# Editing a nanobody against a 10 kDa chaperonin

Target, the 10 kDa chaperonin from Mycoplasmatota: MLKALNDRILIRKTELEKPNEKEIYMPVLKENYYEVVEASCGQGLVEVGDIVVVKKEQLYQIYHEGKEYYVVKKDDILAKLVK

Starting nanobody: EVQLVESGGGLVQAGGSLRLFCAASGFTFSSYWMAWLRQAPGKRREWVALIYIGGFADYADSVKDRFTISRDNAKNTVSLQMNSLKPEDTAIYFCARVDDGKPDLWGQGTQVTVSS

This is the structural model for those sequences.
């Protein structure tokens, strides 16, 4: 399990993959919207399951166990969705 | 052991409502996105609704404001409240587990038939 360090959090994109032509896709949360998946360094700013807005250029992309993740500094989080 | 089981389908008049349920077992339900998809005979399968692990949701334009997806992590269930049903909503509805942006586990589906 990955843990982000040094005031960083681990996030993943909210987009669906488009693996084949046999499905009709629906709109999902747009680019710049990411779901928090690991936030031990979030410290009351964000928690797992939050949807945050970030700039793509502020992200460091990683692959772990064949899955795509991103690391971002908490200071580079622009906003989060609230209910 | 790992499975999704849909229920709640049936026949309903246009303008009516149905609530679908999906029971999940054998995996850490709270860690996955969940979705409803549907397929009418002779048509492509389409995404209907997606719910993220924190409870936010996305919907197909054709069902926005009529359908509501929700999840109960304590009971390992996802549900779809379908209101103002139309004949074009007639389909087999599938519950799916979504990992890395794609479905990797499906239920057997439940039939919804909307008559005029």
């Amino acid at each position: 399990m990955l843990k982000a360090l040094n005031d960083r959090i681990l996030i993943r994109k909210t987009e669906l993959e488009k693996p084949n032509e046999k499905e009709i896709y629906m709109p999902v949360l747009k680019e710049n919207y990411y779901e928090v998946v690991e936030a031990s360094c979030g410290q009351g700013l964000v928690e797992v399951g939050d949807i945050v807005v970030v700039k793509k250029e502020q992200l460091y992309q990683i692959y772990h166990e064949g899955k795509e993740y991103y690391v971002v500094k908490k200071d580079d989080i622009l906003a989060k969705l609230v209910k | 052991e790992v499975q999704l089981v849909e229920s709640g389908g049936g026949l309903v008049q246009a303008g009516g409502s149905l609530r679908l349920f999906c029971a999940a077992s054998g995996f850490t339900f709270s860690s996955y996105w969940m979705a409803w998809l549907r397929q009418a005979p002779g048509k492509r399968r389409e995404w209907v609704a997606l719910i993220y692990i924190g409870g936010f949701a996305d919907y197909a334009d054709s069902v926005k404001d009529r359908f509501t997806i929700s999840r109960d992590n304590a009971k390992n269930t996802v549900s779809l409240q379908m209101n103002s049903l139309k004949p074009e909503d007639t389909a087999i509805y599938f519950c799916a587990r979504v990992d890395d942006g794609k479905p990797d586990l499906w239920g057997q589906g439940t039939q919804v038939t909307v008559s005029s």

The site spans the target's Arg12–Leu29 stretch and patches around Glu35, Ile51, Lys67 and Leu81. The nanobody, numbered sequentially, meets it with all three CDR loops and framework residues 44–47. All structures and binding effects here are computed, not measured. Edited residues are always the binder's, and the partners they touch are the target's.

## Phe56→Leu and Tyr59→Met

In CDR2, Phe56 rests against Ile51, Leu81, Val82 and Lys83, while Tyr59 grazes Met26 and Pro27. What happens with leucine and methionine?

Prediction: The pair is computed to be strongly unfavorable, leaving no reliable pose. Leucine may fit the hydrophobic patch poorly, but neither edit is tested alone.

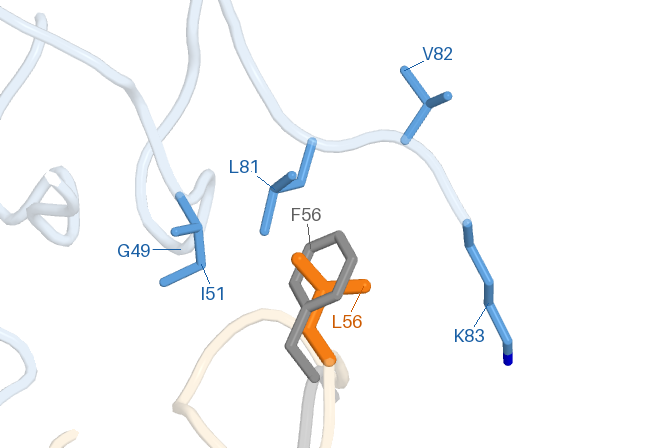
Phe56→Leu beside Ile51, Leu81 and Lys83, with the old side chain gray, the new one orange and target residues blue. The close-ups each come from a single predicted structure, whose polar contacts are dashed; the text goes by what most predictions agree on, which may be fewer bonds.

## Tyr52→Arg and Ile53→Tyr

CDR2's Tyr52 touches Thr14 and Leu29 and hydrogen-bonds to Thr14's backbone. Ile53 contacts Glu35 and Gly49, its backbone bonding to Glu35. How do arginine and tyrosine fare?

Prediction: The modelled interaction gets far weaker, with no dependable placement. Added charge or bulk could be responsible.

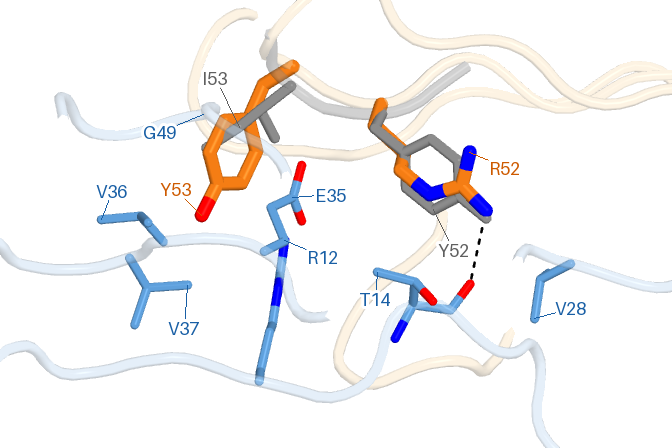
Tyr52→Arg and Ile53→Tyr near Thr14, Glu35 and Gly49.

## Ile53→His and Lys102→His

Ile53 lies against Glu35 and Gly49, and CDR3's Lys102 forms a salt bridge with Glu17. What do two histidines do?

Prediction: They are predicted to impair binding severely, and the pose becomes uncertain. Mostly neutral histidine would probably weaken the salt bridge, and its ring may not suit position 53.

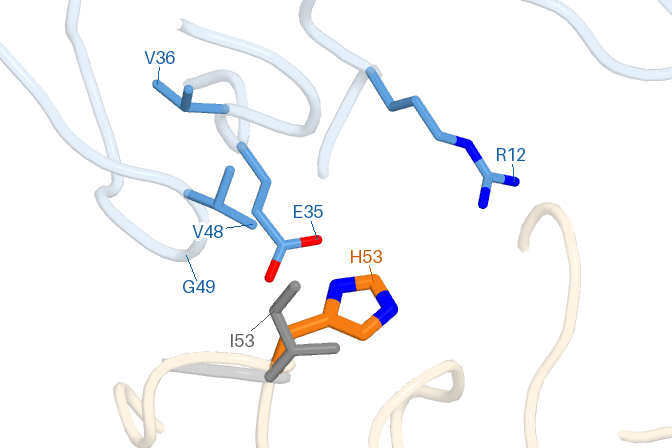
Ile53→His near Glu35 and Gly49.

## Tyr52→Phe and Asp99→Trp

Tyr52 bonds to Thr14's backbone, and CDR3's Asp99 pairs with Lys67. How do these aromatic replacements compare?

Prediction: The candidate is predicted to bind more weakly. Phe52 touches only Thr14, and Trp99 merely leans on Lys67. Losing a hydrogen bond and a salt bridge plausibly explains this.

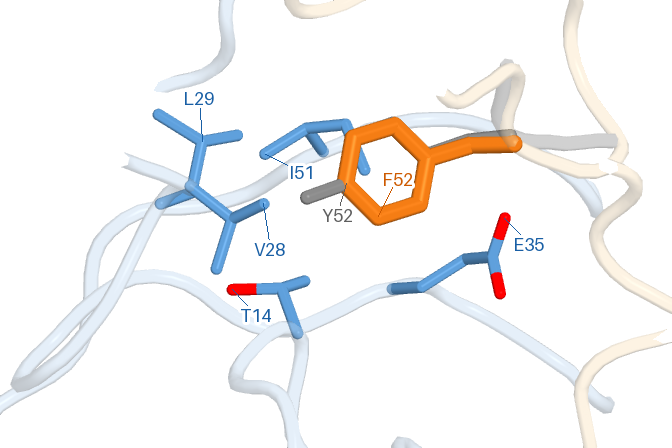
Tyr52→Phe near Thr14 and Leu29.

## Ile53→Tyr

Ile53 sits against Glu35 and Gly49. What does tyrosine do by itself?

Prediction: It is predicted to be highly deleterious, giving no credible pose. A rigid ring may be too broad for this spot.

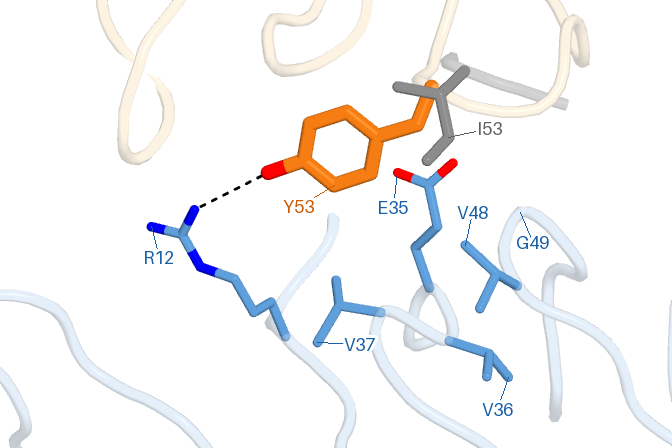
Ile53→Tyr near Glu35, Val36 and Gly49.

## Trp33→Ile

CDR1's Trp33 covers Arg12, Lys13, Thr14 and Glu35, hydrogen-bonding to the last. What follows with isoleucine?

Prediction: Modelled binding weakens sharply, and no clear pose emerges. Isoleucine lacks both the indole's broad face and its hydrogen-bond donor, which likely matters.

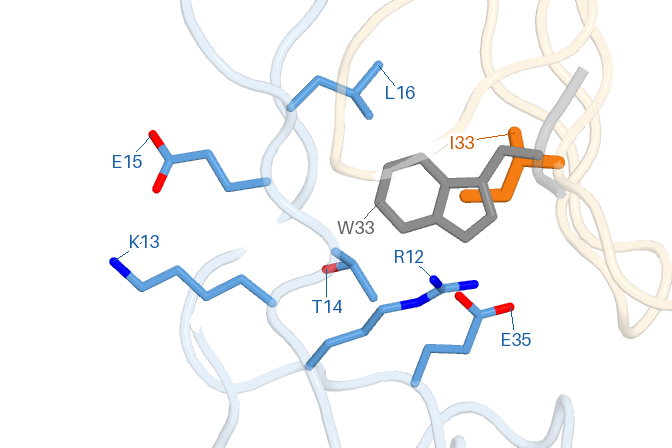
Trp33→Ile near Arg12, Thr14 and Glu35.

## Gly54→Leu and Asp99→Gln

CDR2's Gly54 brushes Glu35, Gly49 and Lys83, while Asp99 pairs with Lys67. What is the effect of leucine and glutamine?

Prediction: Together they are computed to be very unfavorable, without a trustworthy pose. Leucine may crowd the loop, and neutral glutamine cannot form a salt bridge.

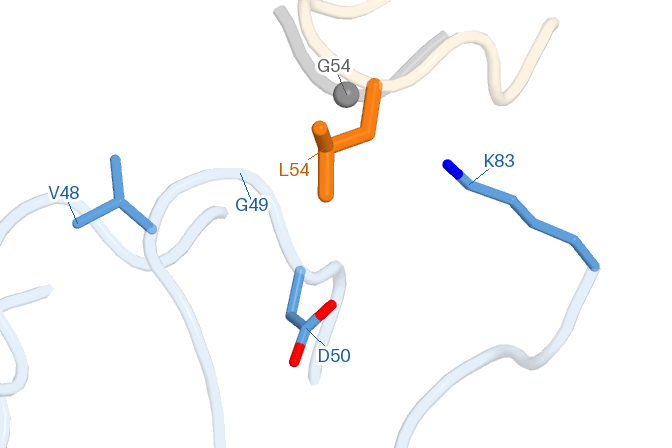
Gly54→Leu near Gly49 and Lys83.

## Trp33→Leu and Asp58→Leu

Trp33 spans Arg12–Thr14 and Glu35. CDR2's Asp58 touches Val28 and bonds to Leu29's backbone. How do two leucines perform?

Prediction: The candidate is predicted to bind far more weakly, its placement unresolved. Both side chains give up hydrogen bonding, a possible cause.

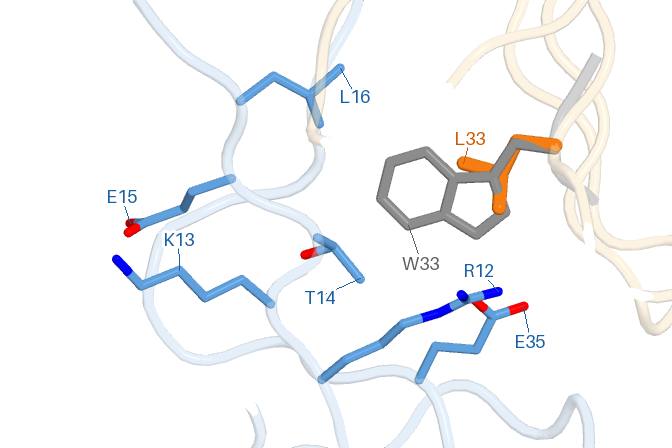
Trp33→Leu near Lys13, Thr14 and Glu35.

## Gly101→Trp

CDR3's Gly101 makes a backbone-to-backbone hydrogen bond with Glu17. What does a large side chain change?

Prediction: It is predicted to impair binding greatly, and no pose is convincing. This close approach may depend on glycine's size or flexibility.

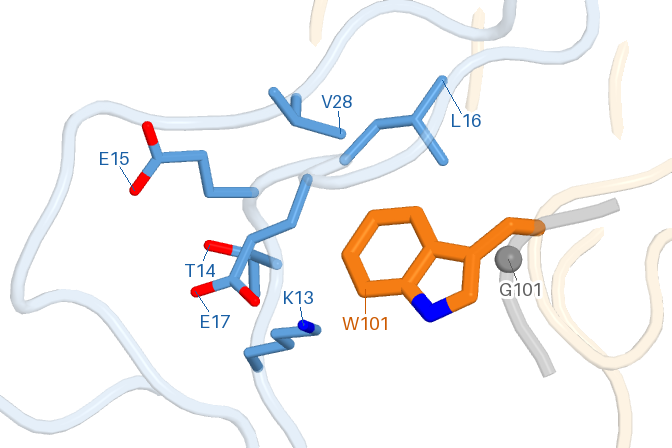
Gly101→Trp near Glu15, Leu16 and Glu17.

## Tyr59→Gly and Asp100→Trp

Tyr59 skims Met26 and Pro27. CDR3's Asp100 touches Lys67 and sits near the like-charged Glu17. What do glycine and tryptophan bring?

Prediction: The pair is predicted to improve binding and becomes the current lead. Trp100 lies against Arg12, Lys67, Glu68 and Tyr69, while Gly59 just reaches Pro27. The binder's Trp33 loses Arg12, and its Leu50 loses Met26. Broader packing and relief of charge repulsion may outweigh those losses, though the edits are not separated.

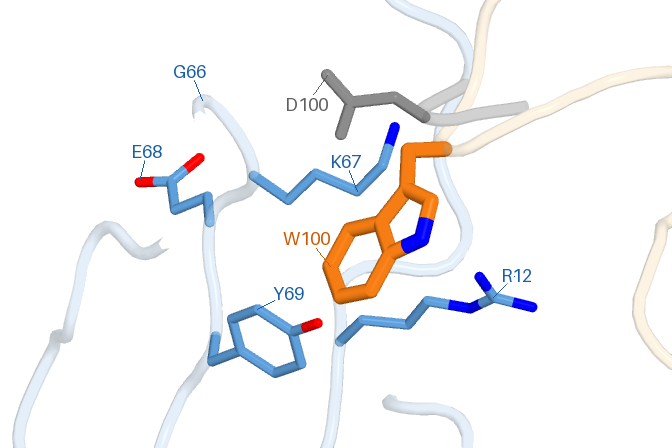
Asp100→Trp near Arg12, Lys67, Glu68 and Tyr69.

## Ile53→Met and Gly59→Leu

Ile53 contacts Glu35 and Gly49, and Gly59 hardly meets Pro27. How do methionine and leucine fare?

Prediction: The modelled interaction gets stronger, and both edits join the current lead. Met53 keeps isoleucine's contacts, Leu59 grazes Met26, and the binder's Trp33 regains Arg12. Flexible methionine may fit where rings do not, but the contacts barely explain the gain.

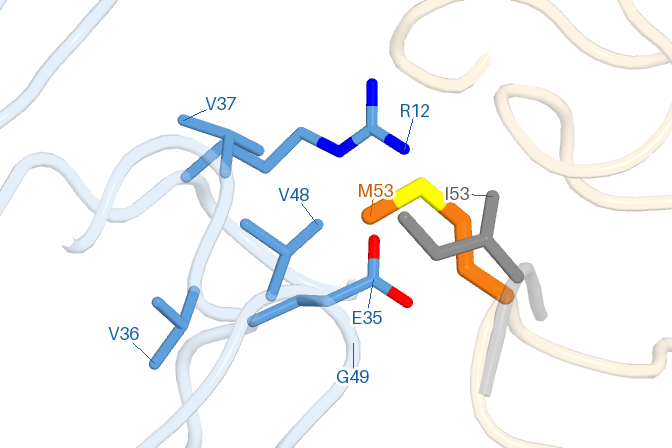
Ile53→Met near Glu35, Val36 and Gly49.

## Asp58→Leu and Trp100→Asp

Asp58 touches Val28 and bonds to Leu29's backbone, while Trp100 covers Arg12 and Lys67–Tyr69. What follows with leucine and the original aspartate?

Prediction: The combination is computed to be unfavorable, so the current lead stands. Leu58 touches Val28 and Leu29 without the hydrogen bond, and Asp100 again sits near Glu17. Amid other shifts, the binder's Phe56 loses Val82 and Lys83. Reduced packing and renewed repulsion probably contribute.

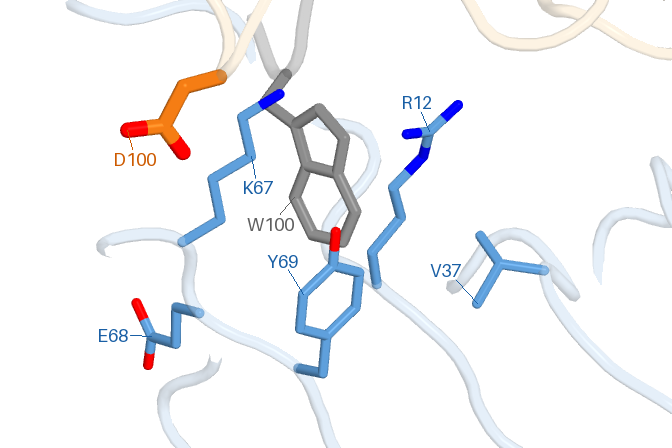
Trp100→Asp near Arg12, Lys67 and Tyr69.

## Tyr52→Ile

Tyr52 now touches Thr14, Leu29 and Ile51 and bonds to Thr14's backbone. How does isoleucine compare?

Prediction: It is predicted to be strongly deleterious. Ile52 contacts only Glu35 and Ile51, and the binder's Arg45 loses a salt bridge with Glu23. Tyrosine's reach and hydroxyl seem to help seat the interface.

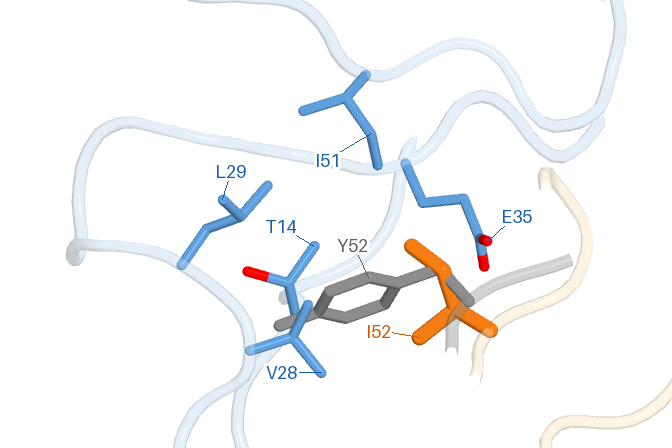
Tyr52→Ile near Thr14, Glu35 and Ile51.

## Trp33→Ala and Gly101→Leu

Trp33 now covers Arg12–Glu15 and Glu35, and Gly101 bonds to Glu17's backbone. What if one shrinks and the other grows?

Prediction: Modelled binding gets much weaker, with no reliable pose. Lost indole contacts or crowding near Glu17 could each account for it.

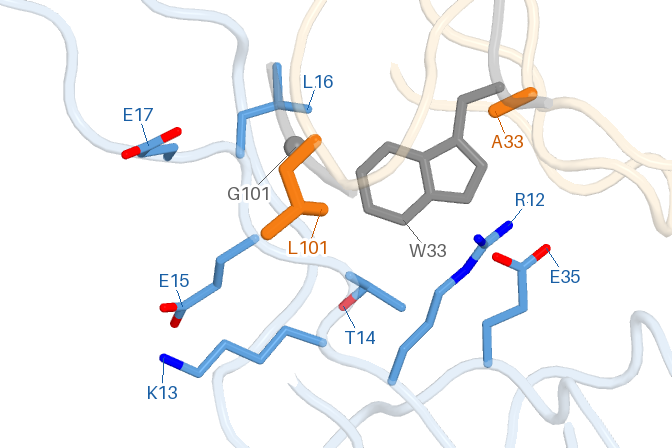
Trp33→Ala and Gly101→Leu near Thr14, Glu17 and Glu35.

## Trp100→Tyr

Trp100 rests on Arg12, Lys67, Glu68 and Tyr69. What does a different aromatic do?

Prediction: This candidate is predicted to bind far more weakly. Tyr100 gains a hydrogen bond to Tyr69 but loses Glu68. In the framework, Arg45 loses its Glu23 salt bridge, and Trp47 its bonds to Glu23 and Ile24. The binder may shift, since local changes hardly explain so large a drop.

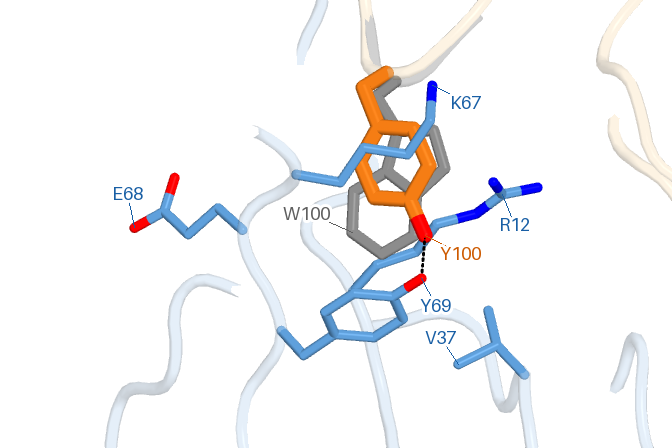
Trp100→Tyr near Arg12, Glu68 and Tyr69.

## Phe56→Ile

Phe56 contacts Ile51, Leu81, Val82 and Lys83. What happens with isoleucine?

Prediction: The edit is predicted to be beneficial and enters the current lead. Ile56 keeps all those partners except Val82. Its compact, beta-branched shape may suit the hydrophobic patch, though the contacts alone do not explain the gain.

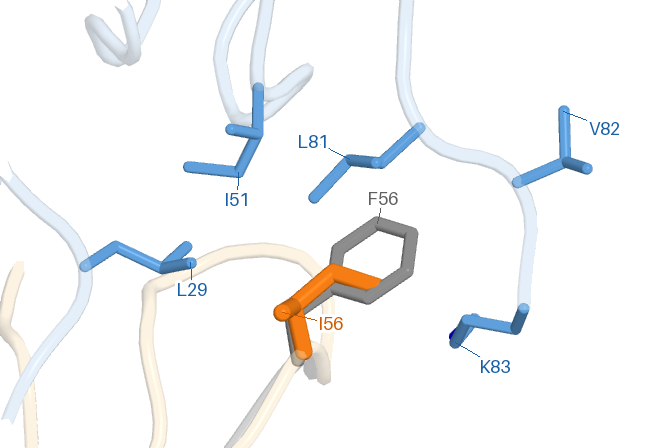
Phe56→Ile near Ile51, Leu81 and Lys83.

## Asp99→Glu and Gly101→Asn

Asp99 pairs with Lys67, and Gly101 bonds to Glu17's backbone. How do glutamate and asparagine perform?

Prediction: They are computed to be highly unfavorable. Both interactions survive, and Asn101 adds bonds to the Lys13 and Glu15 backbones. However, the binder's Trp47 loses its Ile24 backbone bond, and Leu50 loses Val28. The larger residues may displace the binder, but the cause is unclear.

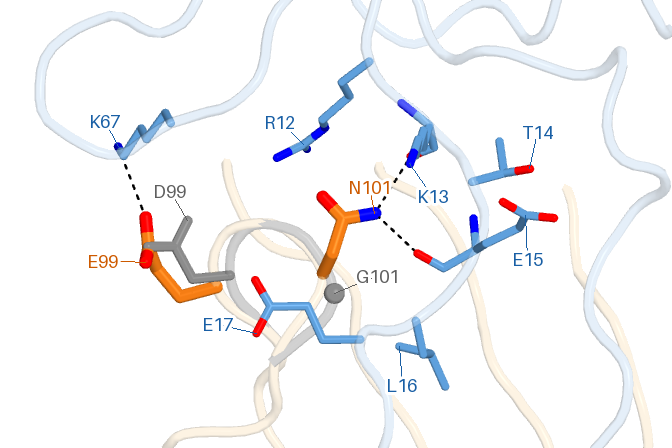
Asp99→Glu and Gly101→Asn near Lys13, Glu15, Glu17 and Lys67.

## Ile56→Ser and Gly101→Ser

Ile56 touches Ile51, Leu81 and Lys83, and Gly101 meets Glu17's backbone. What do two serines do?

Prediction: They are predicted to impair binding severely, leaving the pose uncertain. Serine offers little hydrophobic surface at 56, and even a small side chain may disturb 101.

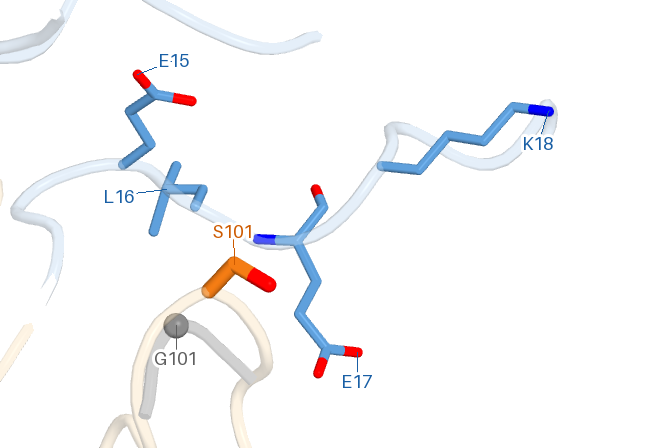
Gly101→Ser near Leu16 and Glu17, overlaid on the earlier design's pose.

## What this target wants from a binder

The best design carries Ile53→Met, Phe56→Ile, Tyr59→Leu and Asp100→Trp. It is predicted to bind far more tightly than the start, with a confidently modelled interface.

Final nanobody: EVQLVESGGGLVQAGGSLRLFCAASGFTFSSYWMAWLRQAPGKRREWVALIYMGGIADLADSVKDRFTISRDNAKNTVSLQMNSLKPEDTAIYFCARVDWGKPDLWGQGTQVTVSS

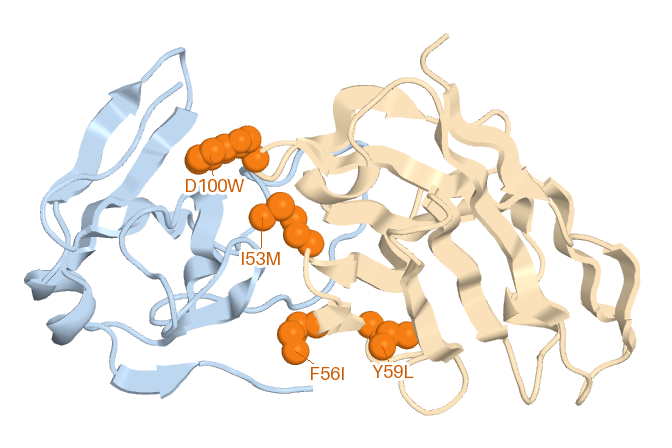
The final complex, with the target pale blue, the binder pale orange and changed side chains as orange spheres.

The predictions favor large aromatics at three binder positions: Trp33 over Arg12–Glu15 and Glu35, Tyr52 bonding to the Thr14 and Leu29 backbones, and Trp100 against Arg12 and Lys67–Tyr69. They favor isoleucine at 56, a non-aromatic hydrophobe such as methionine at 53, and glycine at 101. Position 59 contributes little contact. Gly54, Asp58, Asp99 and Lys102 seem worth keeping, although they change only in paired edits. Framework residues 44–47, never edited, hold the target's Glu21–Met26 stretch.

The predictions argue against rings at 53, smaller residues at 33, 52 or 100, and any side chain at 101. An extra local hydrogen bond is no assurance of tighter predicted binding, especially when the framework's contacts loosen.